Substitutions in an antibody Fv against a DUF1330 protein

The starting design is an antibody Fv that sits against a mostly helical patch of a DUF1330 domain-containing protein from Alphaproteobacteria. All structures here are computer models, and the effects on binding are predicted from them, not measured.

Target: MAAYLVATVTITDPAPFAEYARGIAGLAERFGGEAVVKGIVTDFVEGSGDPQERVVVTRFPDMASARGYLDSPEYGAAKAHREGAATATIRLIDAPA

Starting design: VH: QVQLQESGPGLVKPSETLSLTCTVSGFSVSKGYWHWVRQAPGKGLEWLGVIWVEGGTEYNTPFTSRLTISVDTSKNQFSLKLSSVTAADTAVYYCAREVIIPLEHWGQGTLVTVSS VL: EIVLTQSPDFQSVTPKEKVTITCRASQSVSIFLHWYQQKPDQSPKLLIKHASTLQSGIPSRFSGSGSGTDFTLTINSLEAEDAATYYCQQGFYLLLTFGQGTKLEIK

Predicted starting complex, target first:
Amino acid sequence: MAAYLVATVTITDPAPFAEYARGIAGLAERFGGEAVVKGIVTDFVEGSGDPQERVVVTRFPDMASARGYLDSPEYGAAKAHREGAATATIRLIDAPA
Amino acid sequence: QVQLQESGPGLVKPSETLSLTCTVSGFSVSKGYWHWVRQAPGKGLEWLGVIWVEGGTEYNTPFTSRLTISVDTSKNQFSLKLSSVTAADTAVYYCAREVIIPLEHWGQGTLVTVSS
Amino acid sequence: EIVLTQSPDFQSVTPKEKVTITCRASQSVSIFLHWYQQKPDQSPKLLIKHASTLQSGIPSRFSGSGSGTDFTLTINSLEAEDAATYYCQQGFYLLLTFGQGTKLEIK
Repeated sequence: MAAYLVATVTITDPAPFAEYARGIAGLAERFGGEAVVKGIVTDFVEGSGDPQERVVVTRFPDMASARGYLDSPEYGAAKAHREGAATATIRLIDAPA
Repeated sequence: QVQLQESGPGLVKPSETLSLTCTVSGFSVSKGYWHWVRQAPGKGLEWLGVIWVEGGTEYNTPFTSRLTISVDTSKNQFSLKLSSVTAADTAVYYCAREVIIPLEHWGQGTLVTVSS
Repeated sequence: EIVLTQSPDFQSVTPKEKVTITCRASQSVSIFLHWYQQKPDQSPKLLIKHASTLQSGIPSRFSGSGSGTDFTLTINSLEAEDAATYYCQQGFYLLLTFGQGTKLEIK
């Protein structure tokens, strides 16, 4: 079983968001994370959402590794820059690799 | 198979700079976290620092003023420079690769003696 | 800085006995506590990763347990080749730290 971190993000203030992005650069990989999807939503086939919505899916070897990343001091410091600069929904999924 | 090999002078004079290179094969140095660890004769393991290409470096607190770790992606190598050495810096120096946190791959180690 | 304190510093043991080594962290490191074996004139070798996961190629007589601040390495039925120095190490924080080491000798 692997852990998938699924992030849906709309950026509202690019400068502080760039600080967040810089602070997490390479950090998921330290915990075994690998980005498997990264993009801006092309089409809302059913339902609705923000037209600039971004989706990032990161696969980790297990839930403990994904949780380790999210609970790490480096992630917490970077996350502070995202507050007020983006709206984000972040989900963890336990699924076959 | 990932392999790491330390190289550099085995003898360094006091006050000079200790310089070592770790040559990596079987994996790109442009990814991952690359560490230096040392062990003085008869003593325990002492972590020196880490480099990762995307994010930079972290150094153990006593070494922040003397230590530089760098990477050369074209040669698939990373290096250590420790300035102003004394006899207390005599140790076996190891390079190591982190794999999902633990240091899974180690070089064989190289003894560096600081002596006039 | 996260201080790791191992116990005991030294132990003289008889083959086939069970050996227990502890590592205590000054603050939580989650499951990111690892154990290494080092024989004279050799590089450290990873035994146990993430508190309890046995590294490939390591004999099943080795096991690890714990989380947070208190961790244990166990050798069930000690063998002569297990005479070595053992280190715990945390990597949850990028400022990595090692325990002071535990030397095992065979009686």

Numbering is sequential along each chain. Binder residues are marked VH or VL, and unmarked residues are the target's.

Target R30 forms a salt bridge with VH E98, hydrogen-bonds to the backbone of VL G91, and lies against VH Y33, VH I101 and VL L94. Beside it, F31 touches VH I100, VH I101 and VL F32. VL F92 covers G68 and D71 through P73, and VL Y93 rests on P73. Each new design is made from and compared with the best so far, called the template.

Q: Does VH G56K + VL Y93S leave binding unchanged?

A: No, predicted binding goes up greatly, and this design becomes the template. VH G56 has no lasting target contact, whereas the long lysine reaches the backbone of R22 and hydrogen-bonds to it. VL S93 trades the tyrosine's packing on P73 for a hydrogen bond to E74. Both new bonds plausibly help, but the substitutions arrive together, so neither can take the credit.

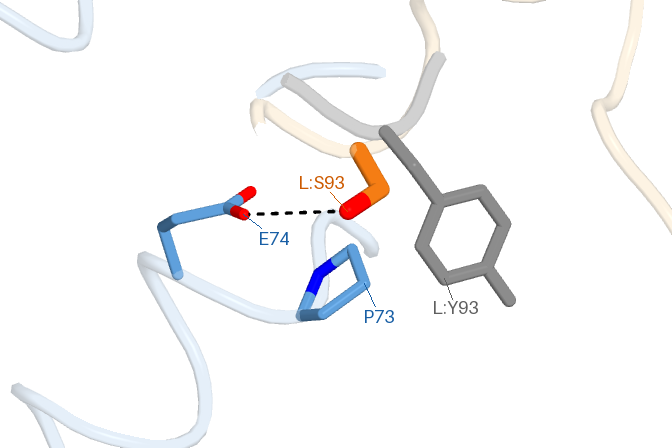
VL Y93S beside target P73 and E74, with the old side chain gray, the new one orange and target residues blue. Each close-up shows one of several predicted models, with close polar atoms joined by dashes; the text goes by what most predictions agree on, which may be fewer bonds.

Q: Should I expect VH Y33M + VL S93D to boost binding?

A: No, expect a steep decline. Methionine still lies against R30 but lacks the tyrosine's hydrogen bond to the G26 backbone. VL D93 touches P73 and makes a backbone hydrogen bond with R30, yet gives up the bond to E74, whose negative charge may repel it. A hydrogen bond from VH W52 to the A25 backbone also goes, as does the contact of VH I100 with F31. The template stays.

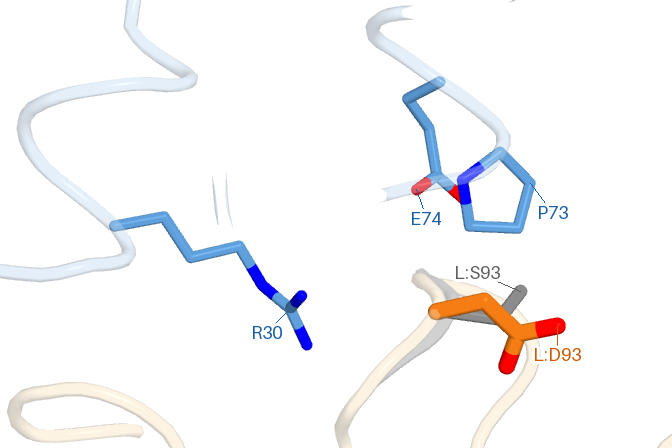
VL S93D with target R30, P73 and E74.

Q: Is the VH E58N variant worth pursuing for binding?

A: No, it is predicted to bind far worse and is dropped. VH E58 has no consistent contact with the target, yet with asparagine there the Fv cannot be placed reliably. The contacts do not explain this result.

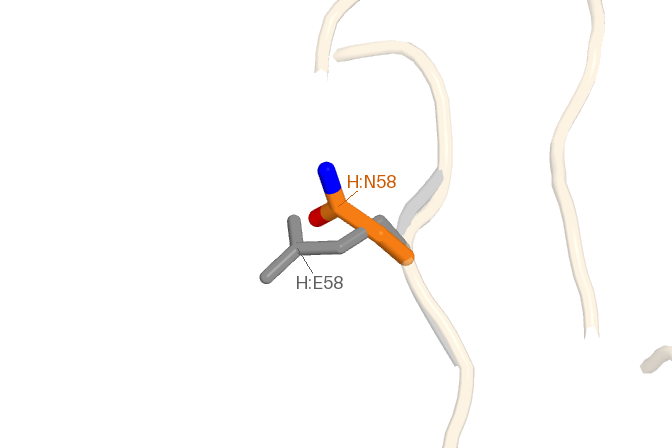
VH E58N overlaid on the template's pose, with no target residue near enough to draw.

Q: Would VH I101W strengthen how the binder grips the target?

A: No, it greatly weakens the predicted grip, so isoleucine stays. In the template, VH I101 fits against R30 and F31, and its backbone hydrogen-bonds to that of R30. The tryptophan design finds no convincing position on the target. Its large double ring may be too bulky where the two backbones come so close.

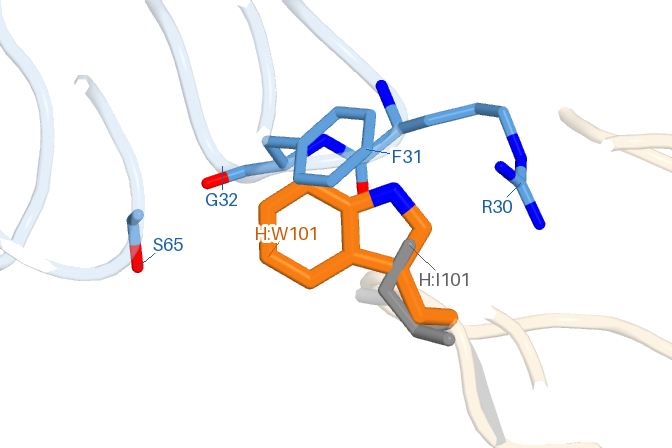
VH I101W overlaid on the template's pose, with target R30, F31, G32 and S65.

Q: Does VL L94H leave binding unchanged?

A: No, predicted binding goes down, and leucine is kept. Histidine preserves the packing against R30 and E74 and the backbone hydrogen bond to E74. The losses lie elsewhere, in the hydrogen bonds from VH W52 to A25 and from VH I101 to R30. The ring may shift how the Fv sits enough to loosen the VH side.

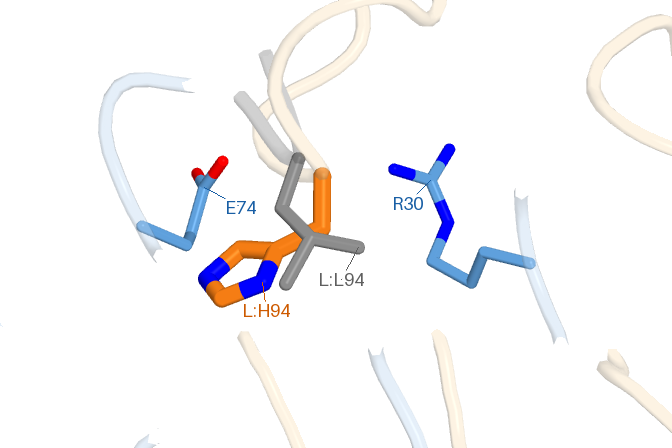
VL L94H with target R30 and E74.

Q: Should I expect VH E98Y + VL S93R to boost binding?

A: No, expect a large decline, which leaves the template as it is. Tyrosine removes the negative charge that pairs with R30, and arginine replaces the small serine that bonds to E74. The resulting complex is too uncertain to show new contacts. Losing the salt bridge is a plausible cause, though its effect cannot be separated from the arginine's.

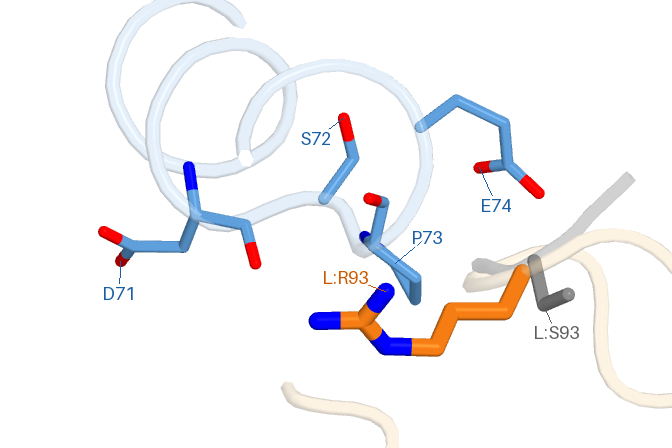
VL S93R overlaid on the template's pose, with target D71, S72, P73 and E74.

Q: Is the VH K56R + VL S93Y variant worth pursuing for binding?

A: No, its computed binding is much worse, and neither substitution is kept. Arginine maintains the lysine's hydrogen bond to the R22 backbone, while the restored tyrosine returns to P73 at the cost of the bond to E74. The hydrogen bonds from VH W52 to A25 and VH I101 to R30 also disappear. This suggests the serine matters, although arginine may share the blame.

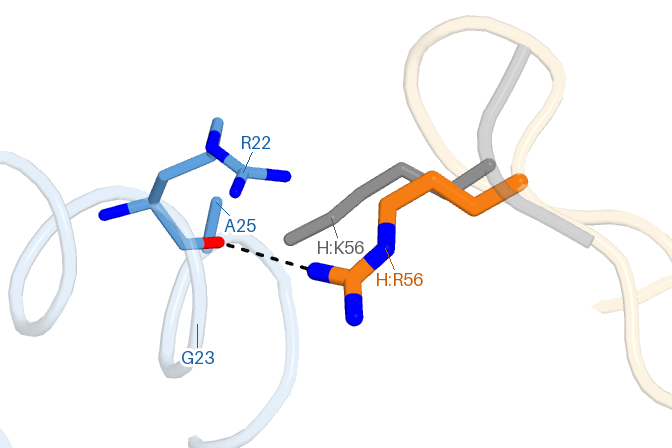
VH K56R with target R22, G23 and A25.

Q: Would VL S93D alone strengthen the binder's grip?

A: No, it weakens the modelled grip, so serine stays. Aspartate touches P73 but makes no hydrogen bond to E74, probably because a carboxylate cannot donate one as a hydroxyl does. VL F92 leaves S72, and the VH W52 and VH I101 hydrogen bonds are again lost. The decline is smaller than with VH Y33M included, implying that methionine adds harm in that pair.

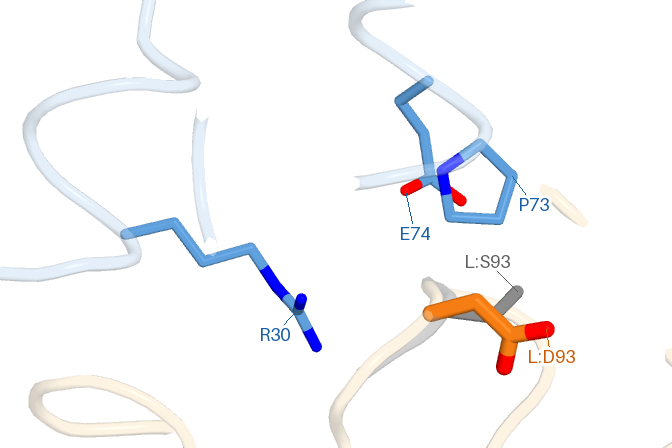
VL S93D beside target R30, P73 and E74.

Q: Does VH Y33F leave binding unchanged?

A: No, predicted binding goes up, making this the new template. Removing the hydroxyl removes the hydrogen bond to the G26 backbone, while the ring stays against R30. The ring therefore seems to be the useful part. A hydroxyl must shed water to enter an interface, and its bond here may not repay that cost.

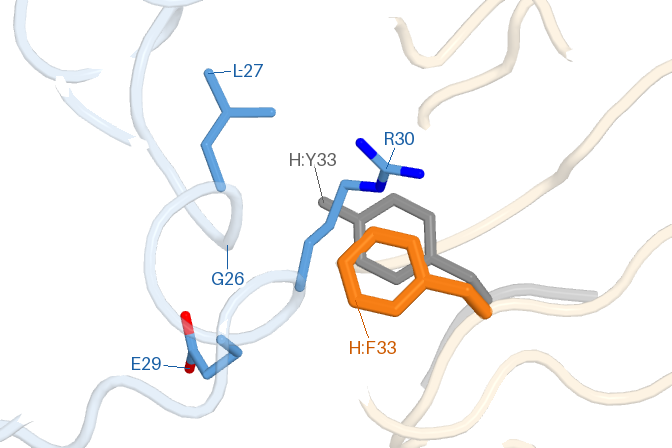
VH Y33F with target G26, L27, E29 and R30.

Q: Should I expect VH W52F + VL L96V to boost binding?

A: Yes, a boost is predicted, and both substitutions join the template. VH F52 lies against G26, replacing the tryptophan's hydrogen bond to the A25 backbone. VL L96 only grazes R30, and valine has no regular target contact. Meanwhile VH V53 reaches G26, VH K56 bonds to the A25 backbone, and VL F92 meets F31. The smaller side chains may let their neighbours settle closer, though the share of each is unknown.

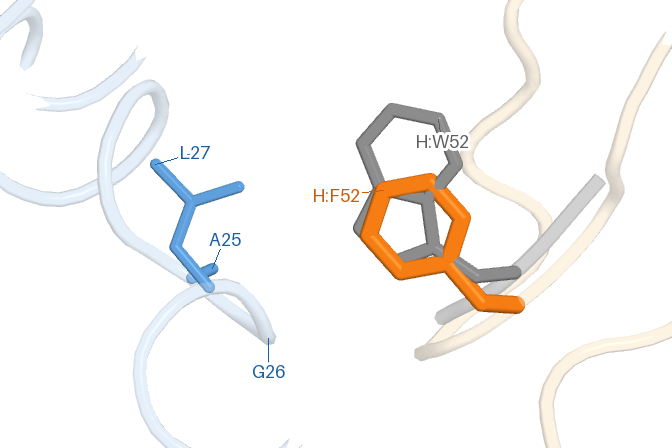
VH W52F with target A25, G26 and L27.

Q: Is the VH F33E + VL F32L variant worth pursuing for binding?

A: No, it is expected to bind far worse and is set aside. In the template, VH F33 rests on E29 and R30, and VL F32 on F31 and G68. With both rings gone, no dependable binding position emerges. Glutamate may be repelled by E29, and leucine may cover F31 less well.

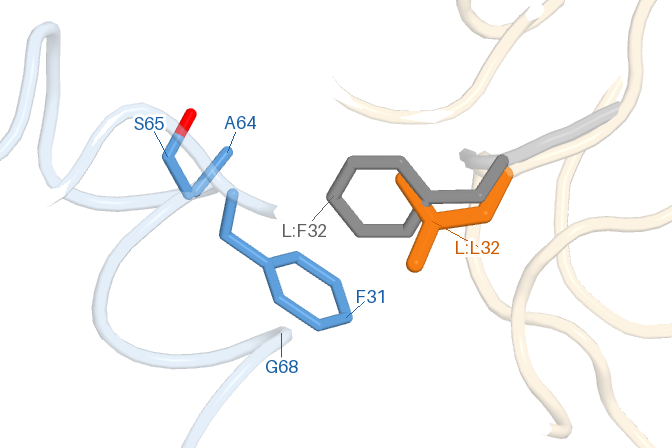
VL F32L overlaid on the template's pose, with target F31, A64, S65 and G68.

Q: Would VH I101Q + VL L94Y strengthen the hold on the target?

A: No, the predicted hold weakens, and the template stands. Tyrosine retains the leucine's contacts and adds packing on L27 and hydrogen bonds to the A25 and L27 backbones. However, glutamine only brushes R30 and F31, where isoleucine packs, and VL S93 slips off P73. The lost nonpolar packing may outweigh the new bonds, or the tyrosine may carry a cost of its own.

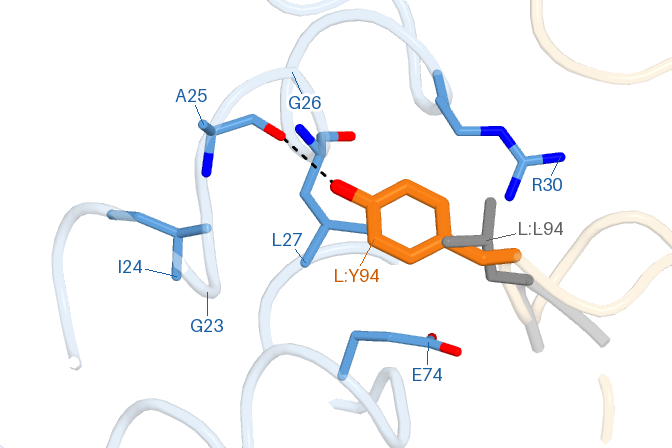
VL L94Y with target residues including A25, L27, R30 and E74.

Q: Does VH I101V + VL F92S leave binding unchanged?

A: No, computed binding falls sharply, and the pair is discarded. Valine shortens a side chain that meets R30 and F31, while serine removes a ring spanning F31, G68 and D71 through P73. Where this design would sit is unclear. The loss of so much nonpolar surface is a likely reason, but neither substitution is tested alone.

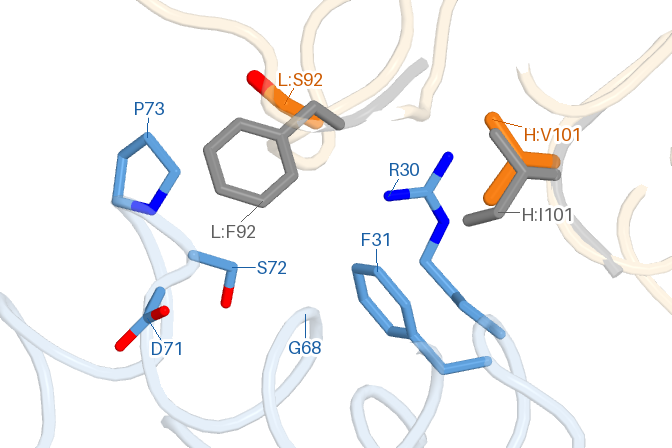
VL F92S and VH I101V overlaid on the template's pose, with target R30, F31, G68 and D71 through P73.

Q: Should I expect VH F33Y + VL F32T to boost binding?

A: No, expect a severe decline, so both phenylalanines stay. Tyrosine restores a hydroxyl near E29 and R30 that has already fared less well, and threonine is probably too small to bridge F31 and G68 as VL F32 does. Both may contribute, but the modelled placement is too doubtful to reveal new contacts.

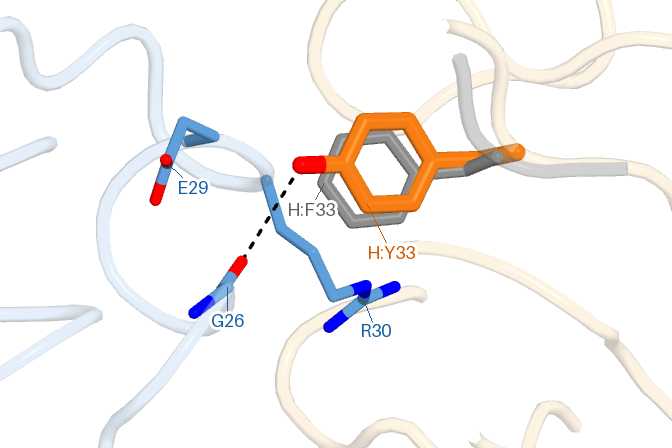
VH F33Y with target G26, E29 and R30.

Q: Is the VH I101Y + VL L94K variant worth pursuing for binding?

A: No, it is predicted to bind much worse and is not carried forward. Both original side chains flank R30 with nonpolar surface, and their replacements yield no trustworthy complex. Tyrosine may crowd R30 and F31, while lysine, despite having E74 nearby, would bring a positive charge close to R30.

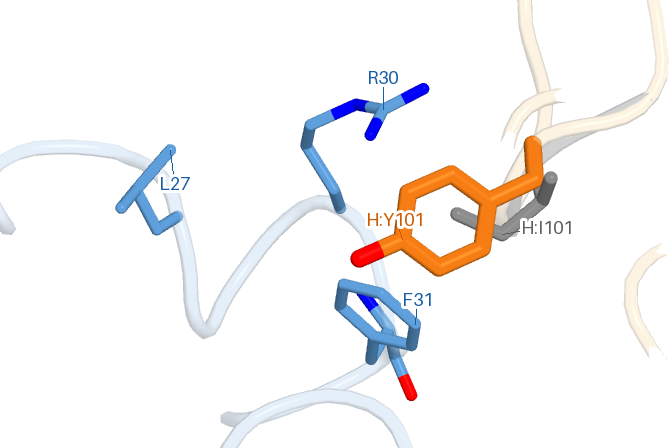
VH I101Y overlaid on the template's pose, with target L27, R30 and F31.

Q: Would VL F32I strengthen how the binder grips the target?

A: No, the predicted grip is far weaker, and the template is retained. Isoleucine still touches F31 but misses G68, and VL F92 loses contact with both. Being hydrophobic is apparently not enough here: the flat ring seems to span this surface and support VL F92 as well. That also fits the declines in the designs carrying leucine or threonine at this position.

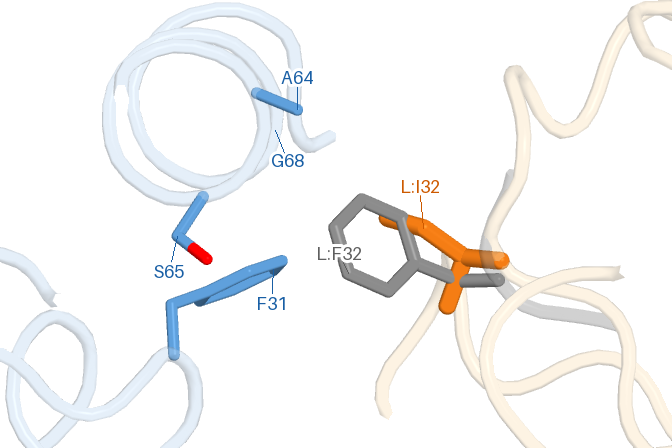
VL F32I with target F31, A64, S65 and G68.

The best design overall is VH Y33F + VH W52F + VH G56K + VL Y93S + VL L96V. Its interface is modelled with confidence, and it is predicted to bind far better than the starting design.

Final design: VH: QVQLQESGPGLVKPSETLSLTCTVSGFSVSKGFWHWVRQAPGKGLEWLGVIFVEGKTEYNTPFTSRLTISVDTSKNQFSLKLSSVTAADTAVYYCAREVIIPLEHWGQGTLVTVSS VL: EIVLTQSPDFQSVTPKEKVTITCRASQSVSIFLHWYQQKPDQSPKLLIKHASTLQSGIPSRFSGSGSGTDFTLTINSLEAEDAATYYCQQGFSLLVTFGQGTKLEIK

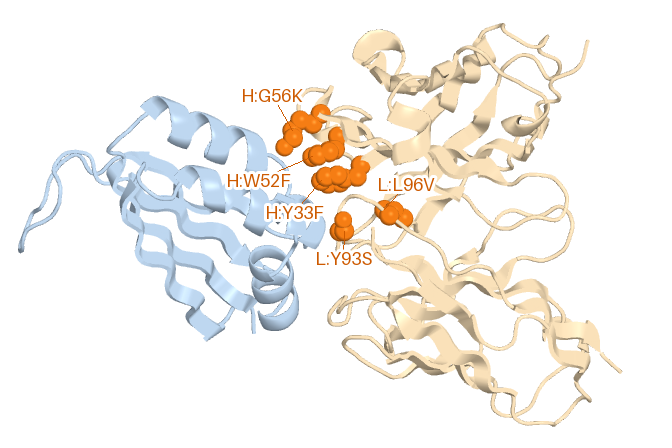
The whole final complex, with the target pale blue, the binder pale orange and side chains that differ from the start as orange spheres.

The predictions favor a binder that encloses target R30 and F31. Around R30, that means an acid at VH 98 for the salt bridge, phenylalanine at VH 33, and branched nonpolar side chains, isoleucine at VH 101 and leucine at VL 94. Across F31 and G68, it means phenylalanines at VL 32 and VL 92, with the more direct evidence for VL 32.

At the edges they favor hydrogen-bond donors: lysine at VH 56 for the backbone of R22, G23 and A25, and a small serine at VL 93 for E74. VH F52 and VL V96 are supported only as a pair.

The predictions argue against bulky rings at VH 101, an acid at VL 93, histidine at VL 94, and losing the ring at VL 32. They also disfavor asparagine at VH 58, even though the glutamate there has no regular target contact. Around R30 and F31, they favor preserving close nonpolar packing over adding hydrogen bonds.